# Tuning a nanobody against the Fe-S cluster assembly protein HesB

The nanobody covers two neighbouring surfaces of HesB from Bacilli: a helix running into an acidic loop, and a hydrophobic groove between that helix and exposed strand edges.

Target sequence: MNITNEAIDFMKDALVEEEIKSVRICTEAGCCGPTLGLIVAAPEATDDVKDFNGLTFAVANDAEAMAENVTLDVESTEDGVSLVLRGLQQTC

Starting nanobody: QVQLQESGGGLVQAGGSLRLSCAASGIIHGLNRWAWYRQTPGKQRERIAIISSSGRTSYVDSVKGRFTISRDDAKNTMYLQMNSLIPEDTAVYYCNLLLAGRFGLQYFWGRGTQVTVSS

Modelled complex:
């Protein structure tokens, strides 16, 4: 999984004053079958874990194949700024 | 989606007090963090107060001891109690909400409310 510097900075800022300093990429049920989600959670034992200077970033083992060519980025909209997954293959 | 609306701004004399409110419309799930920002003309927005999902707070030095951020999760509302106001507190105050849930991380901004402190 590719992660932009902007996404790293966004996630670090999102967790300021939070006790938890980790995010987890996992599979979730979607409207068109399994998809990727991002949650604020501690790593699980089988996760692929990376550290970005105080941010723990975990990818669930069952999400690795789907995430392989996916980029985690930020997107500005009229309503605000959000994390987005670019290159995710979904039809819904 | 979530929309934020600030209220409680206005004109106040130095030494006075104001209470700002920010109400969120829409559904709030998961971890959510509120913050107040302020902006004076020609300067970038400054984050002045944060309240985390667990209720932990922090403040910039210029407002510490005078401003108090709080939240009422039952009403999806955040507050800023502003005491001992000085002319330097004159700014547009913006509400900020971070949502962290199954759909990732999103920041939302209010439209701002003017606070003017006269000497």
């Amino acid at each position: 999984m590719n992660i932009t510097n902007e996404a790293i900075d966004f996630m670090k800022d999102a967790l300021v004053e939070e006790e938890i300093k980790s995010v987890r990429i996992c599979t979730e049920a979607g409207c068109c079958g399994p998809t990727l989600g991002l949650i604020v959670a501690a790593p699980e034992a089988t996760d692929d874990v990376k550290d970005f200077n105080g941010l723990t970033f975990a990818v669930a083992n069952d999400a690795e194949a789907m995430a392989e060519n996916v980029t985690l980025d930020v997107e500005s909209t009229e309503d605000g700024v959000s994390l987005v997954l670019r290159g995710l293959q979904q039809t819904c | 989606q979530v929309q934020l609306q600030e209220s409680g701004g206005g004109l106040v004399q130095a030494g006075g007090s104001l209470r700002l409110s920010c109400a969120a419309s829409g559904i709030i799930h998961g971890l959510n963090r509120w913050a107040w920002y302020r902006q004076t003309p020609g300067k970038q927005r400054e984050r002045i107060a944060i309240i985390s999902s667990s209720g932990r707070t922090s403040y910039v030095d210029s407002v510490k001891g005078r401003f108090t951020i709080s939240r009422d999760d039952a009403k999806n509302t955040m507050y800023l109690q502003m005491n001992s106001l000085i002319p330097e507190d004159t700014a547009v105050y913006y509400c900020n909400l971070l949502l962290a849930g199954r759909f990732g991380l999103q920041y939302f901004w209010g439209r701002g409310t003017q606070v003017t402190v006269s000497s």

All binding outcomes here are computed from predicted structures, not measured. Numbering is sequential along each chain, with no antibody scheme.

## Arg102→Met + Leu105→Phe + Phe108→Tyr

In CDR3, Leu105 sits against target Phe10, Met11, Leu38 and Leu83, while Arg102 and Phe108 only graze HesB. With these mutations, the binder is predicted to bind much as before.

Phe105 reaches more of the groove, but binder Arg56 loses its salt bridge to target Glu17, so gains and losses may cancel. The starting design remains the current lead.

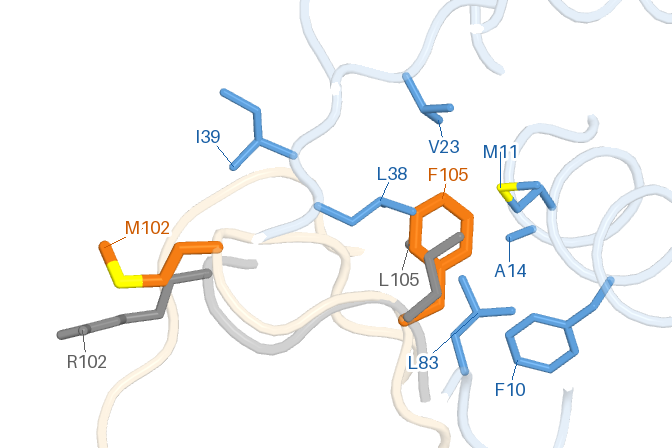
Leu105→Phe and Arg102→Met, with old side chains gray, new ones orange and target residues, including Phe10, Leu38 and Leu83, blue. Here and below, any dashes link polar atoms that lie close in one sampled model; a bond that most other predictions lack is treated as absent in the text.

## Leu105→Phe + Tyr107→Lys

Leu105 occupies the groove, and nearby Tyr107 rests on target Phe10 and hydrogen-bonds to Asp13. This mutant shows enhanced predicted binding and becomes the current lead.

Phe105 adds target Ala14, Val23 and Val40, while Lys107 forms a salt bridge with Asp13. Fuller packing and charge pairing could both contribute.

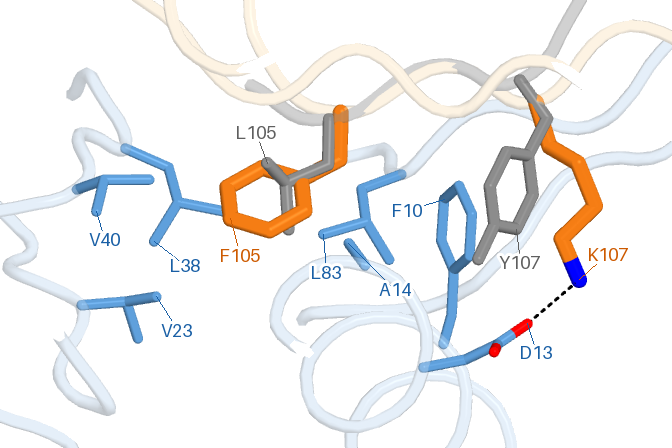
Leu105→Phe and Tyr107→Lys near target Phe10, Asp13, Val23 and Val40.

## Leu31→Phe + Ser58→Arg + Leu98→Ile

Leu31 (CDR1) touches target Val40, Ser58 (CDR2) hydrogen-bonds to Glu17, and Leu98 (CDR3) covers Phe10, Asp13 and Ala14. The computed effect on binding is strongly positive, and all three mutations carry forward.

Phe31 meets target Ala14 and Glu18, Arg58 pairs with Glu17, and Ile98 keeps the same partners. Binder Ser54 also gains hydrogen bonds to target Glu18. A better fit along the acidic loop is plausible, though no single mutation can take credit.

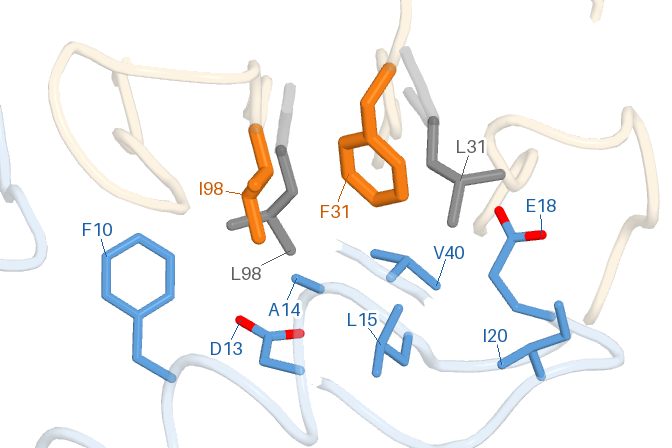
Leu98→Ile and Leu31→Phe beside target Phe10, Ala14 and Glu18.

## Phe103→His + Gln106→Thr

In CDR3, Phe103 lies on target Leu36, Gly37, Leu38, Leu72 and Leu85, and Gln106 hydrogen-bonds to Ser82. In this variant, the binder's modelled hold is weaker, so the current lead stays.

Thr106 preserves the hydrogen bond, but His103 retains only Leu85 from that patch. Hydrophobic packing lost without compensation is the likely cost.

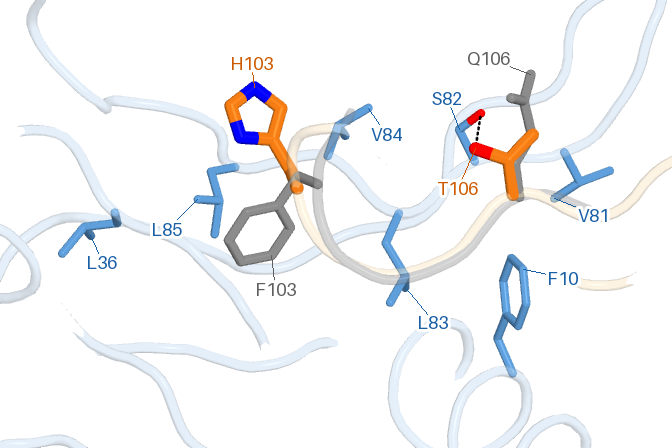
Phe103→His and Gln106→Thr near target Leu36, Ser82 and Leu85.

## Arg58→Tyr + Ile98→Gln

Arg58 pairs with target Glu17, and Ile98 sits on the helix at Phe10, Asp13 and Ala14. These mutations are expected to leave the binder binding far less tightly, and are dropped.

The complex cannot be modelled reliably, so there are no new contacts to interpret. One guess is that a polar amide suits this largely nonpolar helix face poorly.

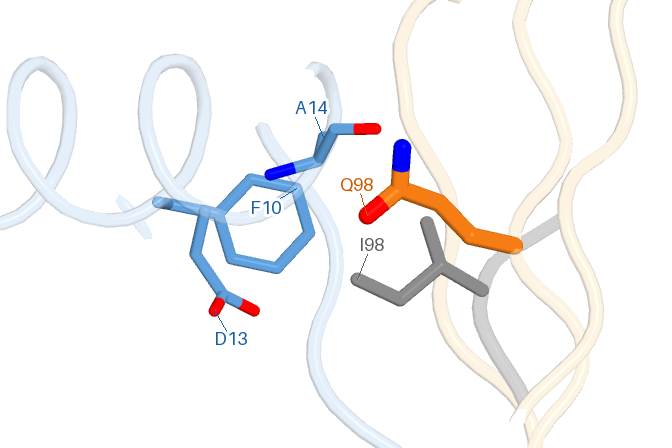
Ile98→Gln with target Phe10, Asp13 and Ala14.

## Thr57→Leu + Lys107→Ser

Thr57 in CDR2 skims target Glu17, while Lys107 pairs with Asp13. With this pair, predictions suggest about the same binding, and the current lead stands.

Ser107 gives up the salt bridge but keeps the backbone hydrogen bond to target Val81, and binder Trp109 gains one to Asp79. The positive charge therefore seems dispensable.

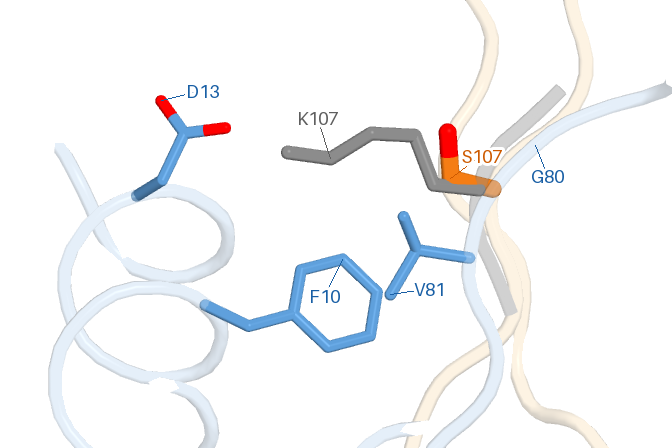
Lys107→Ser near target Phe10, Asp13 and Val81.

## Ser54→Thr + Thr57→Ser + Phe103→Asn

Ser54 in CDR2 hydrogen-bonds to target Glu18, Thr57 is peripheral, and Phe103 covers the leucine patch. This mutant's predicted binding is greatly diminished, and it is set aside.

Thr54 loses the hydrogen bonds, and Asn103 merely brushes target Leu83. Loosening two separate regions could explain the large drop.

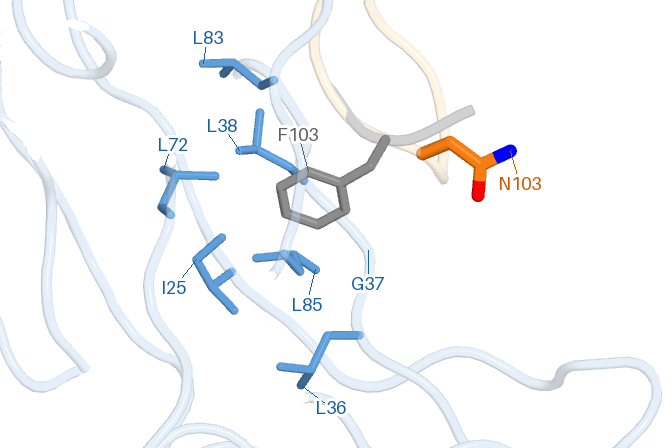
Phe103→Asn with target Leu36, Leu38, Leu72 and Leu85.

## Ser54→Asn + Phe103→Val

Ser54 again starts on target Glu18, and Phe103 on the leucines. The modelled effect on binding is negative, so neither mutation is kept.

Asn54 hardly reaches the acidic loop, and Val103 contacts only target Leu83 and Leu85. Valine is hydrophobic but perhaps too small to replace the ring, though its cost cannot be separated from that of Asn54.

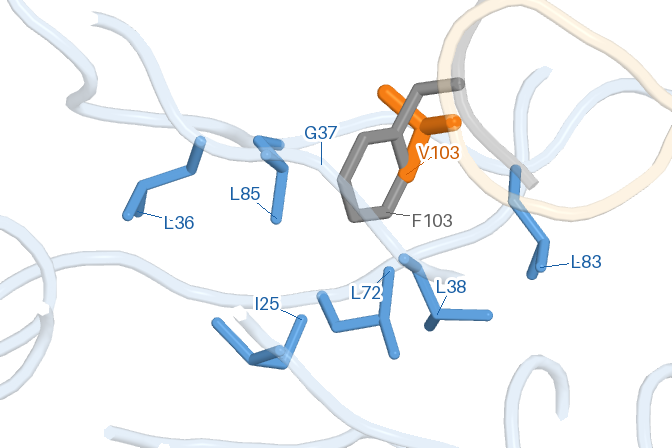
Phe103→Val near target Leu36, Leu83 and Leu85.

## Ser54→Asn + Phe103→Trp + Phe108→His

Ser54 bonds to target Glu18, Phe103 covers the leucines, and Phe108 leans on Asp79. Here the binder's predicted hold is far weaker, and the current lead stays.

Asn54 switches to target Glu19, His108 bonds to the Asp79 backbone, and Trp103 keeps only Leu85. The larger ring may fit the patch poorly, compounding the lost Glu18 bonds.

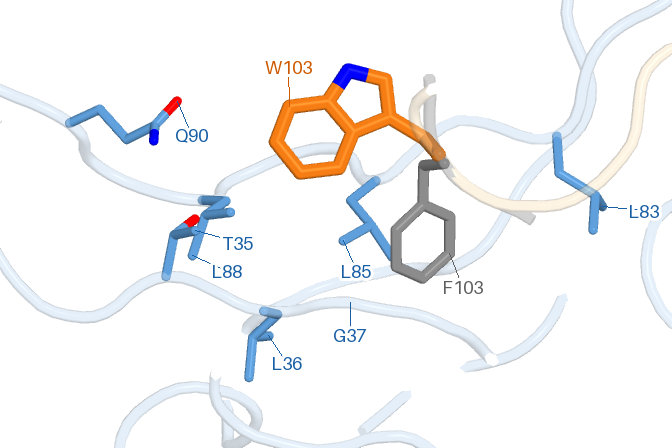
Phe103→Trp beside target Thr35, Leu36 and Leu85.

## Gly101→Ile + Phe103→His + Gly104→Thr

Gly101 has no lasting contact, Phe103 lies on the leucine patch, and Gly104 grazes target Leu38 and Leu83. These CDR3 mutations are predicted to leave the binder binding more tightly, making this the current lead.

His103 now hydrogen-bonds to target Glu28 and pairs backbones with Leu38. Thr104 covers target Leu83 and Leu85 and bonds to the Leu83 backbone, while Ile101 finds no steady partner. Histidine accompanied a loss earlier, so its new neighbours probably support a different loop arrangement.

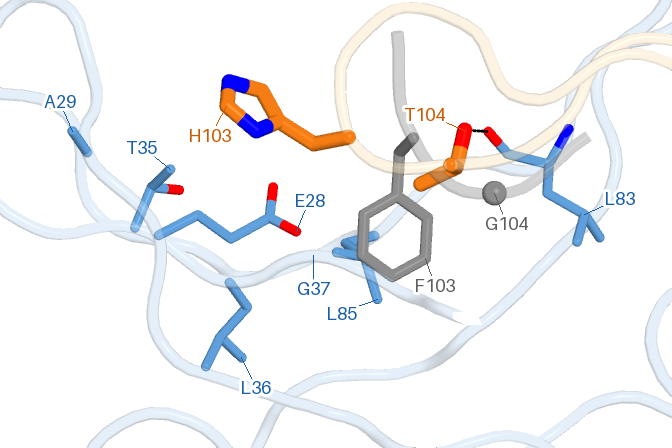
Phe103→His and Gly104→Thr near target Glu28, Thr35, Leu83 and Leu85.

## Ser54→Leu + Phe105→Leu + Lys107→Tyr

Ser54 bonds to target Glu18, Phe105 fills the groove, and Lys107 pairs with Asp13. Computed binding is sharply diminished in this mutant, which is dropped.

Leu54 loses the hydrogen bonds, Leu105 loses target Met11, and Tyr107 trades the salt bridge for a hydrogen bond. Undoing an earlier gain while loosening CDR2 probably adds up.

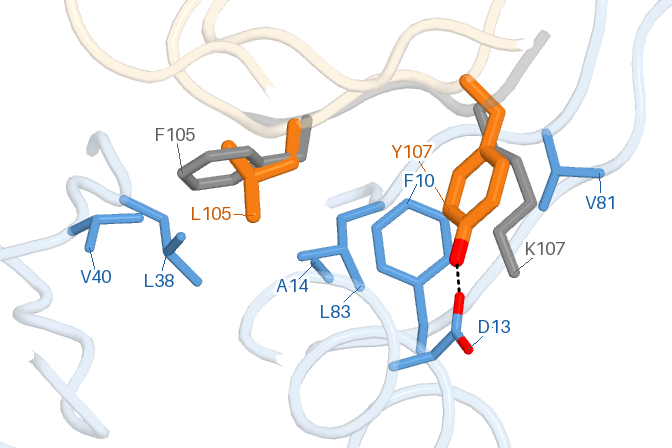
Phe105→Leu and Lys107→Tyr with target Phe10, Asp13 and Leu38.

## Arg56→Asn + His103→Tyr

Arg56 in CDR2 now forms a salt bridge with target Glu19, and His103 bonds to Glu28. With these mutations, the binder is expected to bind about as before, so the current lead stands.

Asn56 and Tyr103 hydrogen-bond to the target backbone at Glu17 and Ala29 respectively, which may offset the lost interactions.

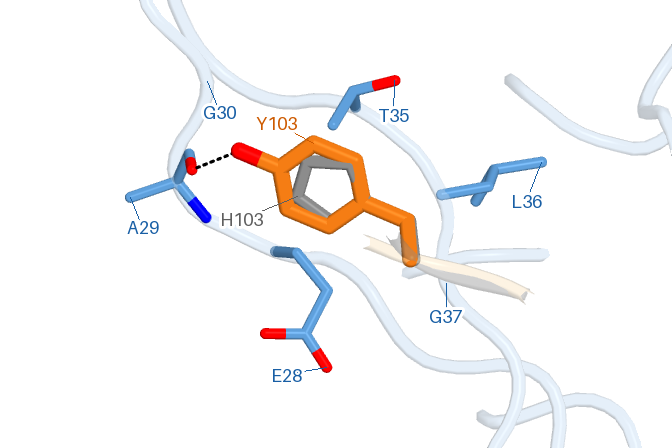
His103→Tyr beside target Glu28, Ala29 and Thr35.

## Phe31→Gln + Ile50→Leu + Ser54→Asp

Phe31 touches target Ala14, Glu18 and Val40, Ile50 in CDR2 touches Val16, and Ser54 bonds to Glu18. The predicted effect on binding is strongly negative, and nothing carries forward.

Leu50 keeps target Val16, but Gln31 exchanges its packing for a hydrogen bond to Glu18, and Asp54 puts a negative charge beside that glutamate. Repulsion and lost packing are both likely costs.

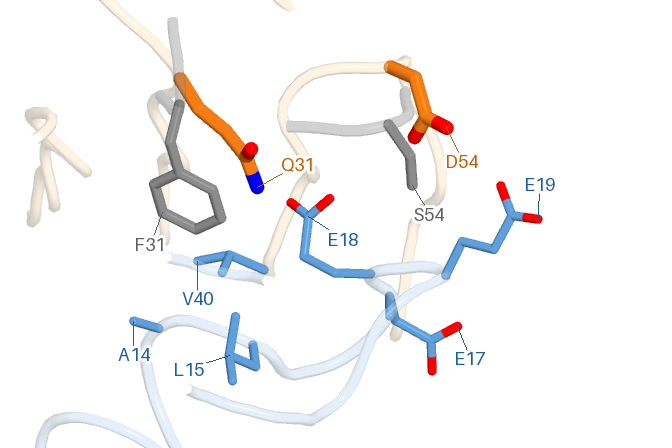
Phe31→Gln and Ser54→Asp near target Ala14, Glu18 and Val40.

## His103→Arg + Phe105→Ile

His103 bonds to target Glu28, and Phe105 sits in the groove. In this variant, the modelled hold is essentially unchanged, and the current lead stays.

Arg103 forms a salt bridge with Glu28, perhaps balancing the reduced packing of Ile105, and both keep their backbone bonds. Binder Ser54 loses its bonds to target Glu18, so these may not be essential.

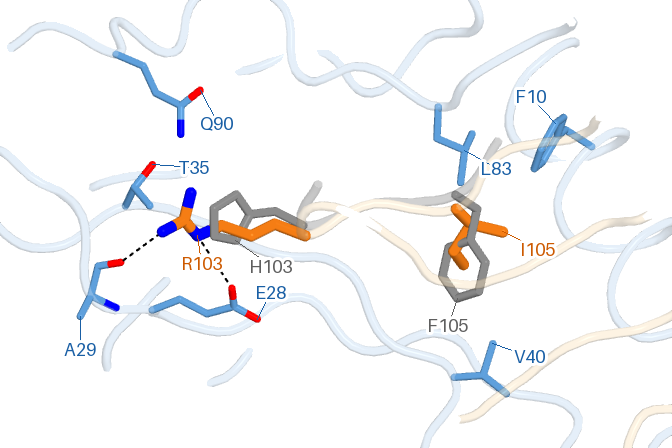
Phe105→Ile and His103→Arg with target Phe10, Glu28 and Leu83.

## Arg56→Phe + Arg58→Tyr

These arginines pair with target Glu19 and Glu17 respectively. Replacing them is predicted to leave the binder binding about as tightly, and the current lead is retained.

Each ring rests against the corresponding glutamate, suggesting that packing can stand in for these salt bridges.

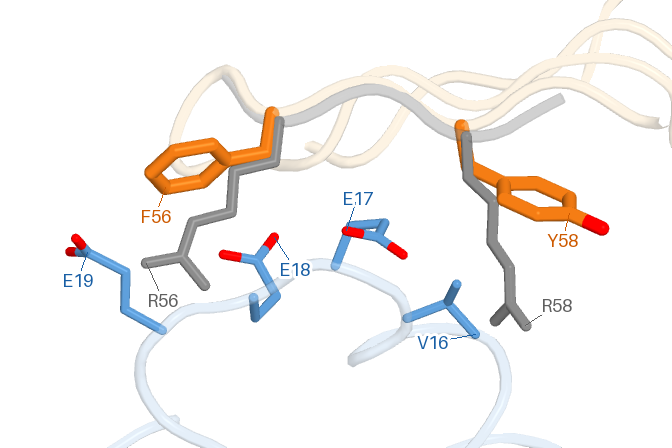
Arg56→Phe and Arg58→Tyr along target Val16, Glu17, Glu18 and Glu19.

## Arg102→Gly + Gln106→Thr

Arg102 has no stable target partner, and Gln106 now simply rests on target Ser82. With this pair, the binder is predicted to bind more avidly, and both mutations are kept.

Thr106 adds a hydrogen bond to Ser82, and its branched side chain may favor the strand shape. Gly102 has no stable partner either, so contacts cannot explain any contribution it makes.

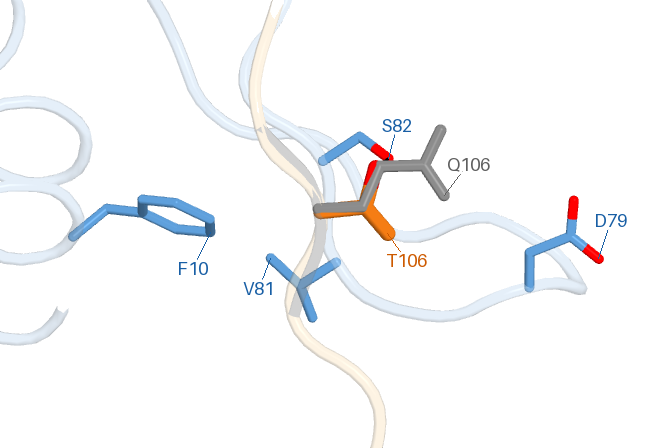
Gln106→Thr near target Val81 and Ser82.

## The resulting design and what HesB wants

That last variant is the best overall, with a confidently modelled interface and far better predicted binding than the start. It carries Leu31→Phe + Ser58→Arg + Leu98→Ile + Gly101→Ile + Arg102→Gly + Phe103→His + Gly104→Thr + Leu105→Phe + Gln106→Thr + Tyr107→Lys.

Final sequence: QVQLQESGGGLVQAGGSLRLSCAASGIIHGFNRWAWYRQTPGKQRERIAIISSSGRTRYVDSVKGRFTISRDDAKNTMYLQMNSLIPEDTAVYYCNLILAIGHTFTKFWGRGTQVTVSS

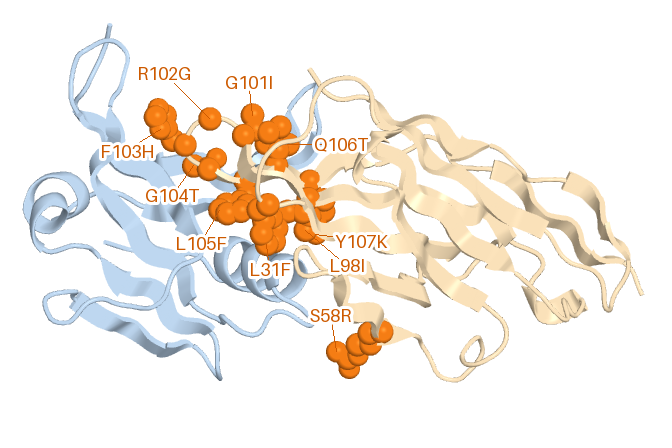
The final complex, with the target pale blue, the binder pale orange and side chains that differ from the start as orange spheres.

The predictions favor a CDR3 whose backbone at 103, 105 and 107 pairs with target Leu38, Leu83 and Val81. They favor hydrophobic side chains at binder positions 105 in the groove and 31 and 98 on the helix, with threonines at 104 and 106. Beside Gly104, position 103 fares best as phenylalanine. With Ile101 and Thr104, it accepts histidine, tyrosine or arginine facing target Glu28.

On the acidic side, the favored design keeps binder Arg33 and Arg47 on target Asp13 and a small serine at 54, while the charges at binder positions 56, 58 and 107 look replaceable. Every variant replacing Ser54 fares worse, although always alongside other mutations. With that same caveat, the predictions argue against an acid beside target Glu18, glutamine at binder positions 31 or 98, and giving up hydrophobic packing without replacement contacts.